Side-chain requirements of an antibody interface with a colicin D immunity protein domain

A tryptophan marks one edge of the site examined here, a largely helical surface of a bacterial colicin D immunity protein domain-containing protein, where hydrophobic side chains lie among acidic ones. The binder was an antibody Fv. All structures were computed, and every outcome reflects a prediction about the interface rather than a measured affinity.

Target: MTLTTIPDELILLVTRYLEGALTLDEFEDAFITRTWDSDRLSHEQTKSFIYDVEHALVEHRAGLLSEEELRRELTWRIEQALMSMLDGAE

Starting design: VH: EVQLVESGGGLVQPGGSLRLSCAASGYTFTYSLVNWVRQAPGKGLEWVGRIFEKFGFIQYSGKFKGRFTISADTSKNTAYLQMNSLRAEDTAVYYCARRISVGNTRTRVWGQGTLVTVSS VL: DIQMTQSPSSLSASVGDRVTITCRSSQSNKRSNGKNYLEWYQQKPGKAPKLLIYKASKLSSGVPSRFSGSGSGTDFTLTISSLQPEDFATYYCFQRVRGEHTFGQGTKVEIK

Folding the sequences together gives this model.
Amino acid sequence: MTLTTIPDELILLVTRYLEGALTLDEFEDAFITRTWDSDRLSHEQTKSFIYDVEHALVEHRAGLLSEEELRRELTWRIEQALMSMLDGAE
Amino acid sequence: EVQLVESGGGLVQPGGSLRLSCAASGYTFTYSLVNWVRQAPGKGLEWVGRIFEKFGFIQYSGKFKGRFTISADTSKNTAYLQMNSLRAEDTAVYYCARRISVGNTRTRVWGQGTLVTVSS
Amino acid sequence: DIQMTQSPSSLSASVGDRVTITCRSSQSNKRSNGKNYLEWYQQKPGKAPKLLIYKASKLSSGVPSRFSGSGSGTDFTLTISSLQPEDFATYYCFQRVRGEHTFGQGTKVEIK
């Protein structure tokens, strides 16, 4: 049984930002562009991931998170997403 | 069945470098996570870092930041641990441990370990 | 940094004894999804570690039912209900919280 997974392309956007291949501005623009209509088409796990990433970005722009804190939050979100893909059918 | 072969260990002088390999065979993986774990003689287990191979997503223990680099070549189903500026305290057995998915199957596999000895 | 403290560091026991090992984390291992990402490993000399318990309480495939795990948050327990000769080994807890991945220092279980 395959659990619902977050699209690889969204995960790759975050990891490319985290590794320095995208600037924050490039990452944010690409992520928003790919997710602007997500609620109509996405599984609940995907919607939750998108919300969590967007929330972290909003907190950074509002001055509530430094970029270092943003990067740590995104790292945790990616870790949780990837581990859930490996945990099996529970 | 998945099999892991660790290699690249040996004797090296302080300040030297080694690259450890963790090759997997038996399947094409949908997702793979490789952990590196070490154990100094007579000591406990110590997590070094990990890579989610498909995404190049790497995390390190803070203890090893800057001296050790994890990478992977997905075309060879192989993960690497590059160790630089080695010190005597890096002497240990180094294990790779994979978590993998093949379709709906989830499997955890440990290698048998490779010894790194850092000595003058 | 997360610190994982196991207790005891070593113990002596006889075949048939009930053995209890504890692991305390300096930070909670429980997340908003209600899951505890704590694992227990068994290691014998010269061998790679073997997974016994994952998600604090779930038995790994092929692990005898005399092994059980319990706990949540910061305090976790591995129990062996009736120690067998093959159970003399070193046991480690391992956890992941907010990108921190740490083994406990280990508990050596020896024959009395």

Numbering is sequential along each chain; binder residues carry VH or VL, and unprefixed residues belong to the target. Initially, VH Phe52, Phe55 and Phe57 of CDR-H2 covered a hydrophobic patch around Leu82, while basic side chains paired with Asp8, Glu79 and Asp87. Each step was built on, and compared with, the best design so far, termed the incumbent.

1. VH F57E, VH I100P and VL R98Y together made the modelled interaction far weaker. No reliable pose emerged, so the new contacts are unknown. VH Phe57 had lain against Thr15, Thr75, Ile78, Glu79 and Leu82, where a carboxylate would plausibly be unwelcome, but the other substitutions may have contributed.

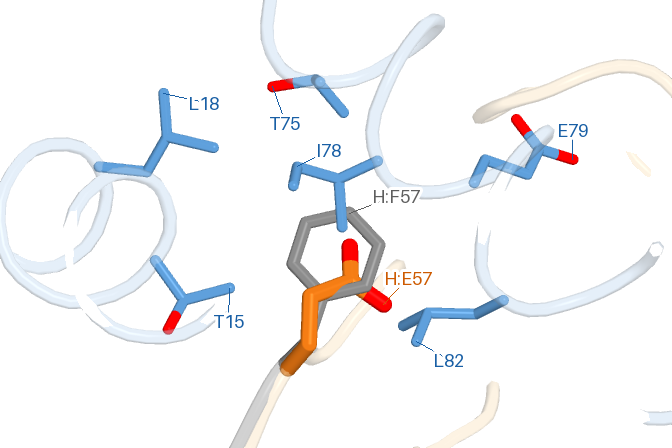
VH F57E, laid onto the earlier pose, near Thr15, Ile78, Glu79 and Leu82, with the old side chain gray, the new orange and target residues blue. In every panel, a dashed line is a polar contact in that particular model; the description keeps to bonds found in a majority of the models.

2. VH F52V was disfavored by the calculation. The phenyl ring had spanned Leu82, Met83 and Leu86, whereas valine reached only Leu82; VH Leu33 and VH Arg106 also lost packing. Hydrophobicity without reach was apparently insufficient.

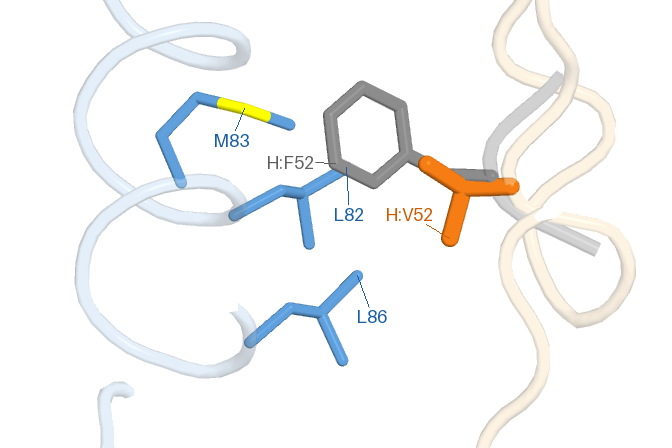
VH F52V beside Leu82, Met83 and Leu86.

3. With VH K54I, also in CDR-H2, the modelled interaction became weaker. Isoleucine gave up the salt bridge to Asp8 and found no stable contact. A new backbone hydrogen bond between VH Phe55 and Thr15 seemingly could not replace the charge pair.

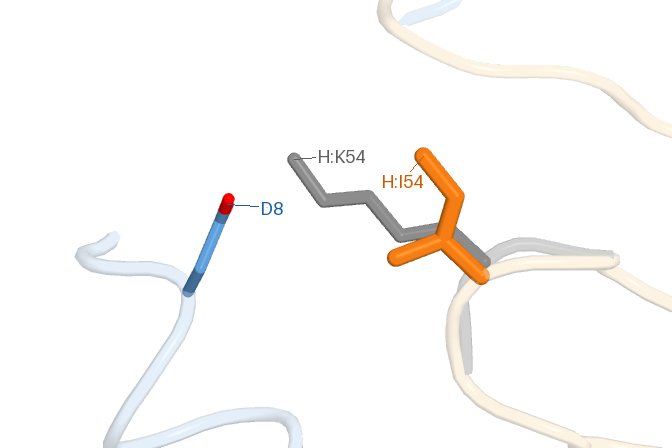
VH K54I beside Asp8.

4. The calculation disfavored VH F52S combined with VL Y37V. Serine merely grazed Leu82, and the faint contact of VL position 37 moved from Asp87 to Gln80. Asp87 exchanged VL Lys55 for VH Arg108 as its partner and came near the like-charged VL Glu39. Lost ring packing was a likely, though unisolated, cause.

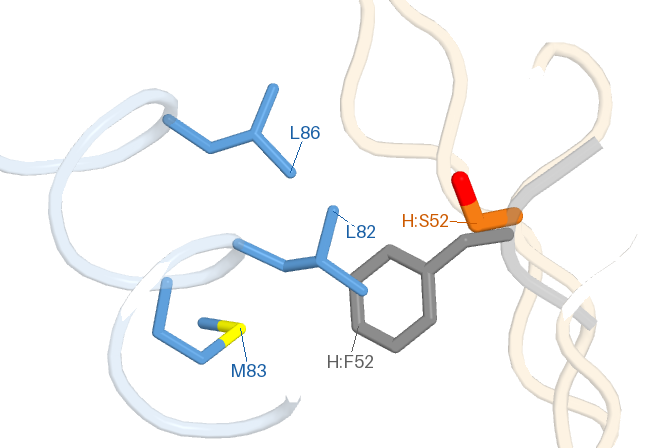
VH F52S with Leu82, Met83 and Leu86.

5. Pairing VH F52V with VL R96N left the modelled interaction essentially unchanged. Valine again packed only on Leu82, while asparagine, in CDR-L3, abandoned the Glu79 salt bridge and scarcely reached Met83. Since VH F52V alone had been disfavored, replacing VL Arg96 appeared to offset its cost, although the contacts did not show how.

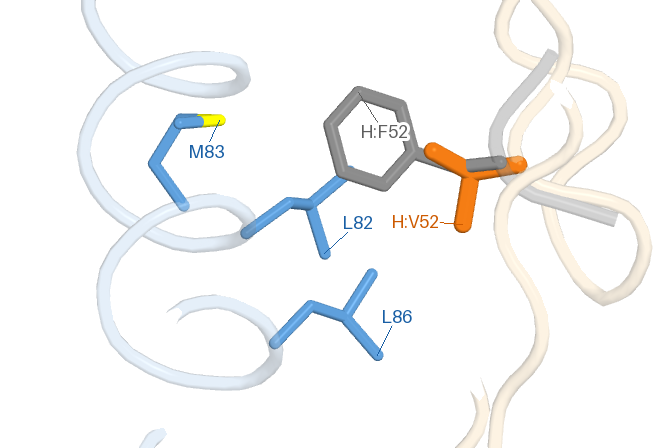
VH F52V against Leu82, Met83 and Leu86.

6. VL R98S made the modelled interaction stronger and became the incumbent. This CDR-L3 arginine had packed on Trp76; serine only brushed Trp76 and Glu79. Elsewhere, VL Ser60 and the VL Ser61 backbone gained hydrogen bonds to Glu90. Removing a bulky side chain may have let the Fv settle differently, as the local contacts offered no explanation.

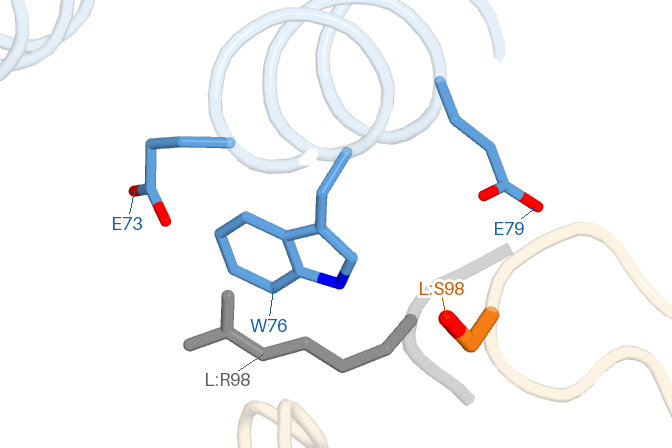
VL R98S near Glu73, Trp76 and Glu79.

7. Introducing VH L33Y, F52Y and F55Y weakened the modelled interaction. VH Tyr55 kept its packing and added a hydrogen bond to Asp8, but VH Tyr52 lost Met83 and VH Tyr33 hardly retained Leu86. VH Tyr31 lost its hydrogen bond to Asp8, and VH Arg50 its bridge to Glu79. The added bulk and hydroxyls perhaps displaced established partners.

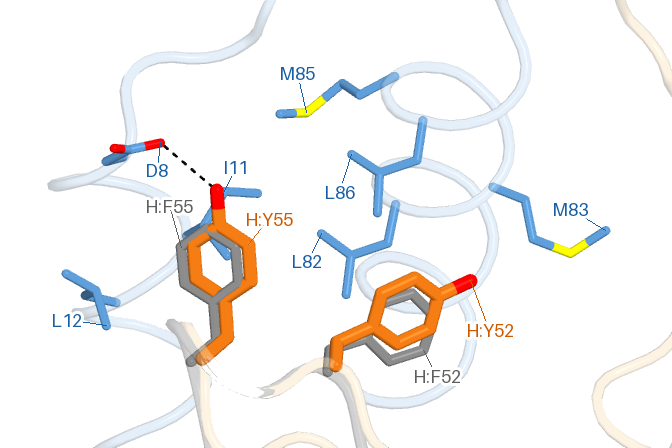
VH F55Y and F52Y with Asp8, Ile11, Leu12, Leu82, Met83 and Leu86.

8. The combination of VH F57M, VL N33L and VL R96L was disfavored. Methionine retained only Ile78 from the broad footprint of VH Phe57, suggesting that a flexible chain replaced the flat ring poorly. VL Leu96 still packed on Met83, VL Leu33 made no lasting contact, and the bridge from VL Lys55 to Asp87 disappeared.

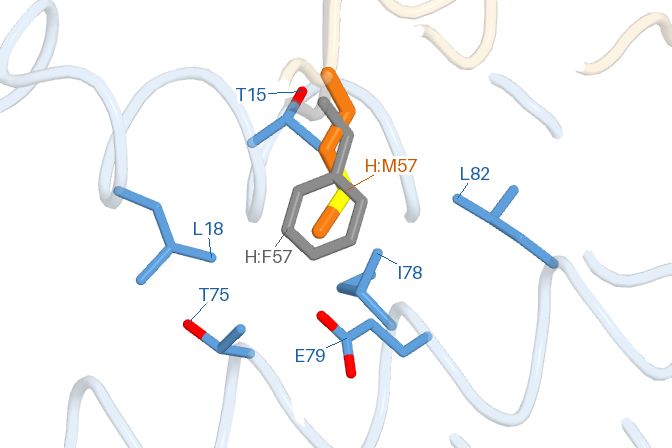
VH F57M among Thr15, Thr75, Ile78, Glu79 and Leu82.

9. After VH F52M, VL R31G and VL S61K, the modelled interaction was much weaker. Methionine, like valine, held only Leu82. Glycine surrendered the packing on Trp76 and the salt bridge to Glu73 that VL Arg31 made in the incumbent, and VL Lys61 lost the backbone hydrogen bond to Glu90. Blame could not be apportioned.

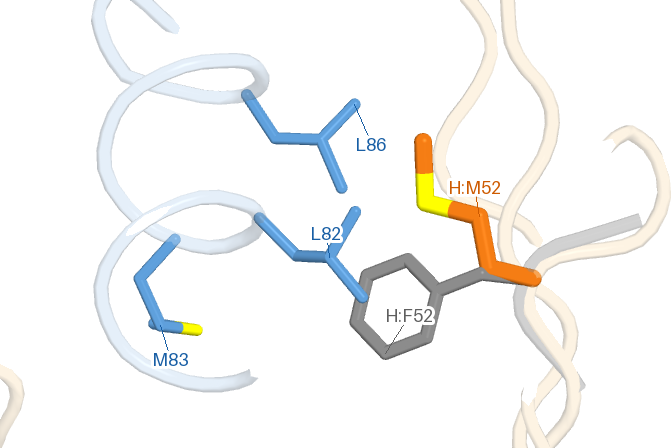
VH F52M beside Leu82, Met83 and Leu86.

10. VH T105I with VL R31Y was neither favored nor disfavored by the calculation. VH position 105 stayed out of steady contact. In CDR-L1, tyrosine packed on Trp76, Glu79 and Gln80, dropping both the Glu73 bridge and the proximity to like-charged Arg77. VL Ser32 gained hydrogen bonds to Gln80 while those to Glu90 vanished, possibly an even exchange.

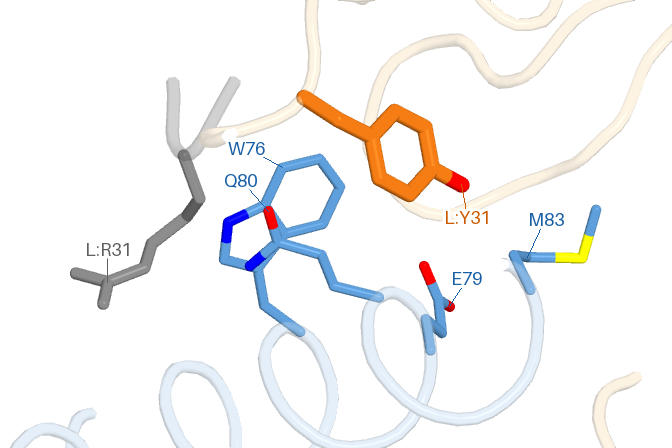
VL R31Y, the old binder laid onto the new pose, with Trp76, Glu79, Gln80 and Met83.

11. The calculation strongly disfavored VH Y31M, VH F57I and VL S98Y together. Methionine packed on Leu86 instead of Asp8 and Met85, and lacked the hydroxyl that had bonded to Asp8. Isoleucine only skimmed the surface VH Phe57 had covered. VL Tyr98 restored packing on Trp76, which evidently did not make up for these losses.

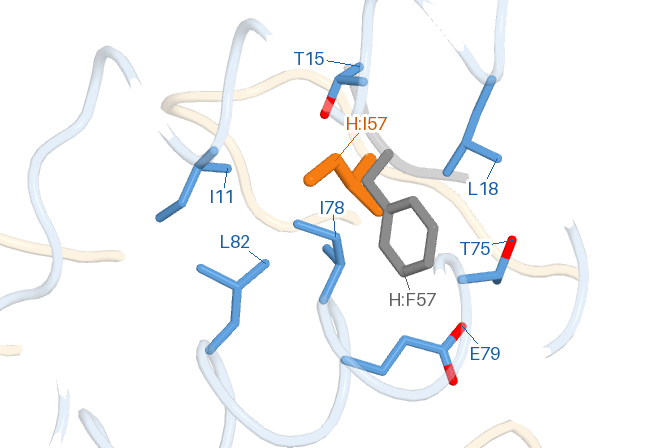
VH F57I near Ile11, Thr15, Ile78 and Leu82.

12. VH F57Y alone made the modelled interaction far weaker. The ring kept Thr15, Ile78 and Leu82 but lost Thr75 and Glu79, and the salt bridge between VH Arg50 and Glu79 broke. That a single hydroxyl cost so much suggested a closely fitted site with little room for a polar addition.

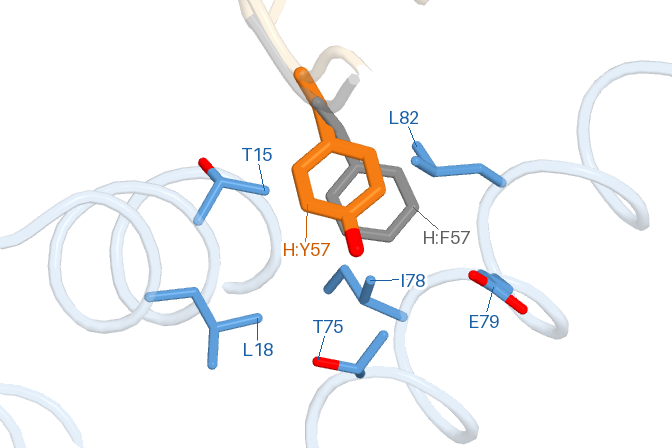
VH F57Y among Thr15, Thr75, Ile78, Glu79 and Leu82.

13. VH F29Y with VL R31Y produced no appreciable change in the modelled interaction. Neither residue at VH position 29 engaged the target. VL Tyr31 packed as in step 10, also reaching Met83 and hydrogen bonding to Glu79, but the gains around Gln80 again came with losses at Glu90.

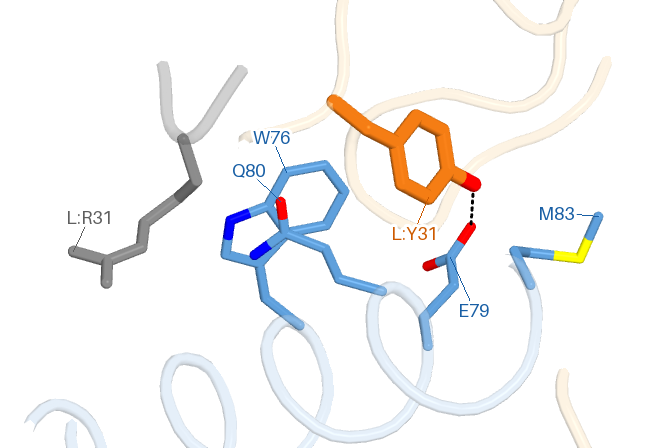
VL R31Y against Trp76, Glu79, Gln80 and Met83, with the old binder laid onto the new pose.

14. Under VL R96M, the modelled interaction held steady. In the incumbent, this arginine packed on Met83 without bridging to Glu79, so its charge probably contributed little. Methionine touched Met83 only lightly, and the hydrogen bond to the Leu86 backbone passed from VH Arg99 to VH Arg106.

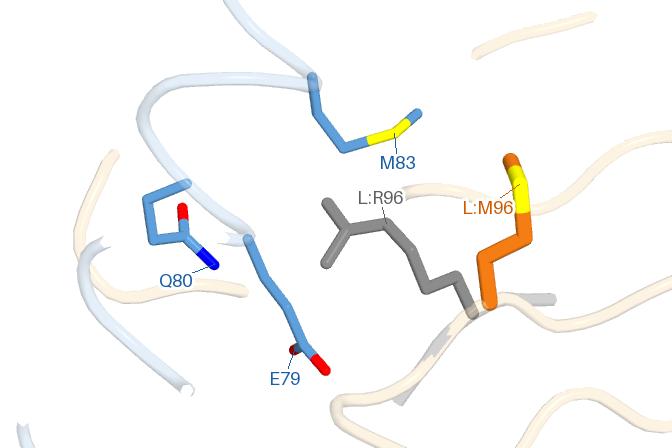
VL R96M near Glu79, Gln80 and Met83.

15. The calculation was indifferent to VL S60D. Aspartate made no persistent contact, and the hydrogen bonds from VL Ser60 and VL Ser61 to Glu90 were lost. Bonds to this terminal, presumably mobile, residue thus seemed dispensable, which cast doubt on them as the explanation for step 6.

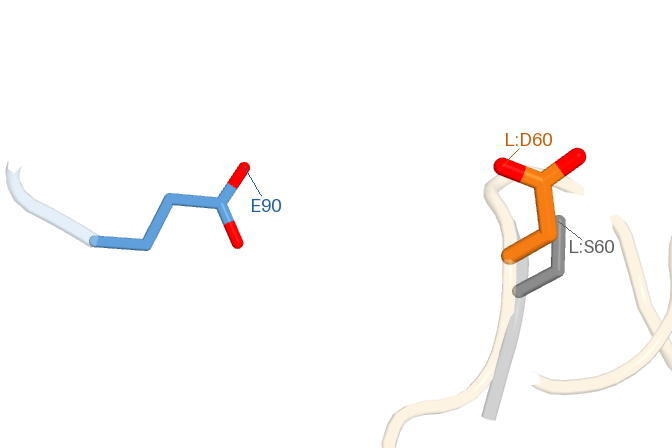
VL S60D and Glu90.

16. VL K30R and R31Y left the modelled interaction about where it had been. VL position 30 remained disengaged, while tyrosine replaced the charged contacts of VL Arg31 with packing across Trp76, Glu79, Gln80 and Met83. Glu90 traded its serine partners for a salt bridge with VL Lys58. The wider packing again brought no evident net benefit.

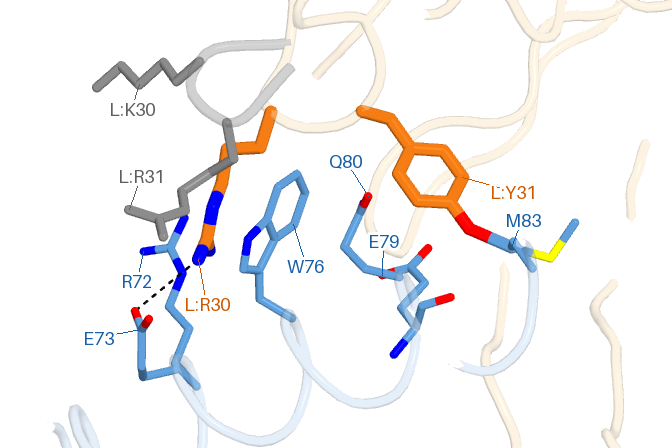
VL R31Y and K30R, the old binder laid onto the new pose, near Glu73, Trp76, Glu79, Gln80 and Met83.

17. VH T30E, VL R31Y and VL H101Y were jointly favored by the calculation and carried forward. VL His101 had only grazed Glu79, whereas the longer tyrosine packed on it and formed a hydrogen bond. VL Tyr31 covered Trp76, Gln80 and Met83, VL Ser32 bonded to Gln80, and VH Glu30 made no steady contact. Because earlier variants with VL R31Y had been neutral, VL Tyr101 was a plausible contributor, though it was not tested alone.

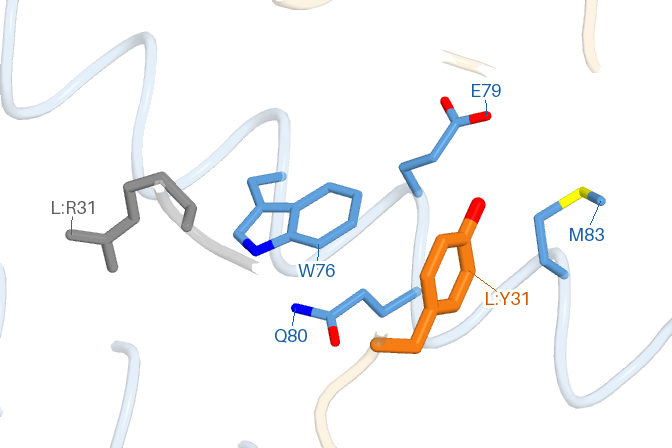
VL R31Y with Trp76, Glu79, Gln80 and Met83, the old binder laid onto the new pose.

18. With VL N36D and R96M, the modelled interaction grew stronger, and both were retained. VL Arg96, by then lying against Trp76 and Glu79, gave way to a methionine packed on Met83, a natural hydrophobic partner. VL Asp36 had no stable target contact, but neighboring VL Tyr37 gained a hydrogen bond to Asp87, and VL Tyr31 one to Glu79. As VL R96M had been neutral in step 14, the gain presumably involved VL Asp36 or the substitutions of step 17.

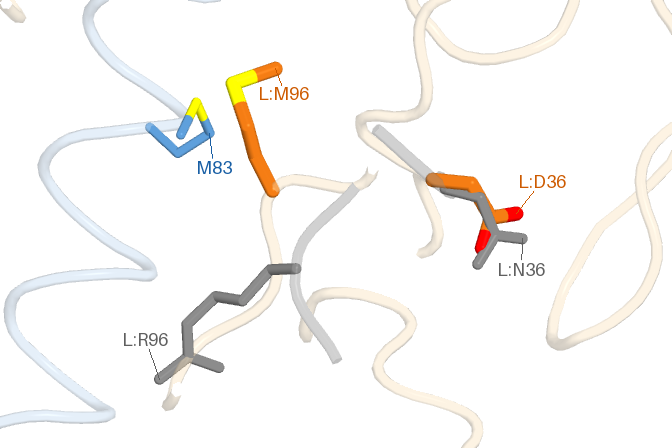
VL R96M and N36D, with the old binder laid onto the new pose, and Met83.

The design from step 18 was the best overall, carrying VH T30E and VL R31Y, N36D, R96M, R98S and H101Y. Its interface was confidently modelled, and its predicted interaction was far stronger than that of the starting design.

Final design: VH: EVQLVESGGGLVQPGGSLRLSCAASGYTFEYSLVNWVRQAPGKGLEWVGRIFEKFGFIQYSGKFKGRFTISADTSKNTAYLQMNSLRAEDTAVYYCARRISVGNTRTRVWGQGTLVTVSS VL: DIQMTQSPSSLSASVGDRVTITCRSSQSNKYSNGKDYLEWYQQKPGKAPKLLIYKASKLSSGVPSRFSGSGSGTDFTLTISSLQPEDFATYYCFQMVSGEYTFGQGTKVEIK

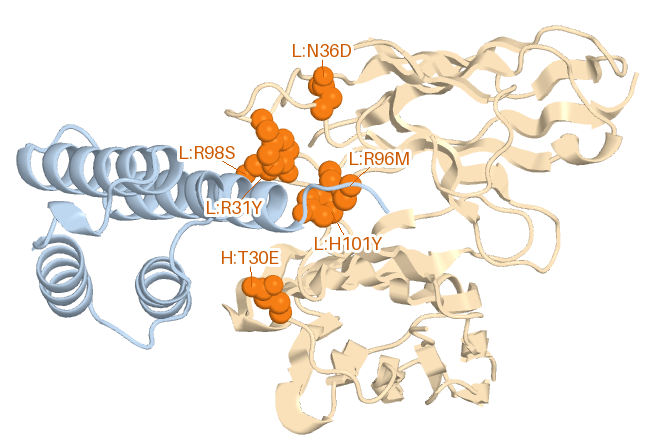
The final complex, with the target pale blue, the binder pale orange and side chains differing from the start as orange spheres.

Against this target, the predictions favored a phenylalanine core around Leu82, with VH Phe57 over Thr15 and Ile78 and VH Phe52 reaching Leu86; VH Phe55, changed only in combination, covered Ile11 and Leu12. The acidic residues suited cations and hydroxyls: VH Lys54 and VH Tyr31 at Asp8, VH Arg50 with VL Tyr31 and VL Tyr101 at Glu79, and VL Lys35, VL Lys55 and VL Tyr37 at Asp87. In CDR-L3, the calculation preferred a small serine to arginine at VL position 98 beside Trp76 and, in the final context, accommodated methionine at VL position 96 against Met83. It argued against replacing VH Phe57, even with tyrosine, shrinking VH Phe52 or removing the charge of VH Lys54, and gave little reason to pursue Glu90.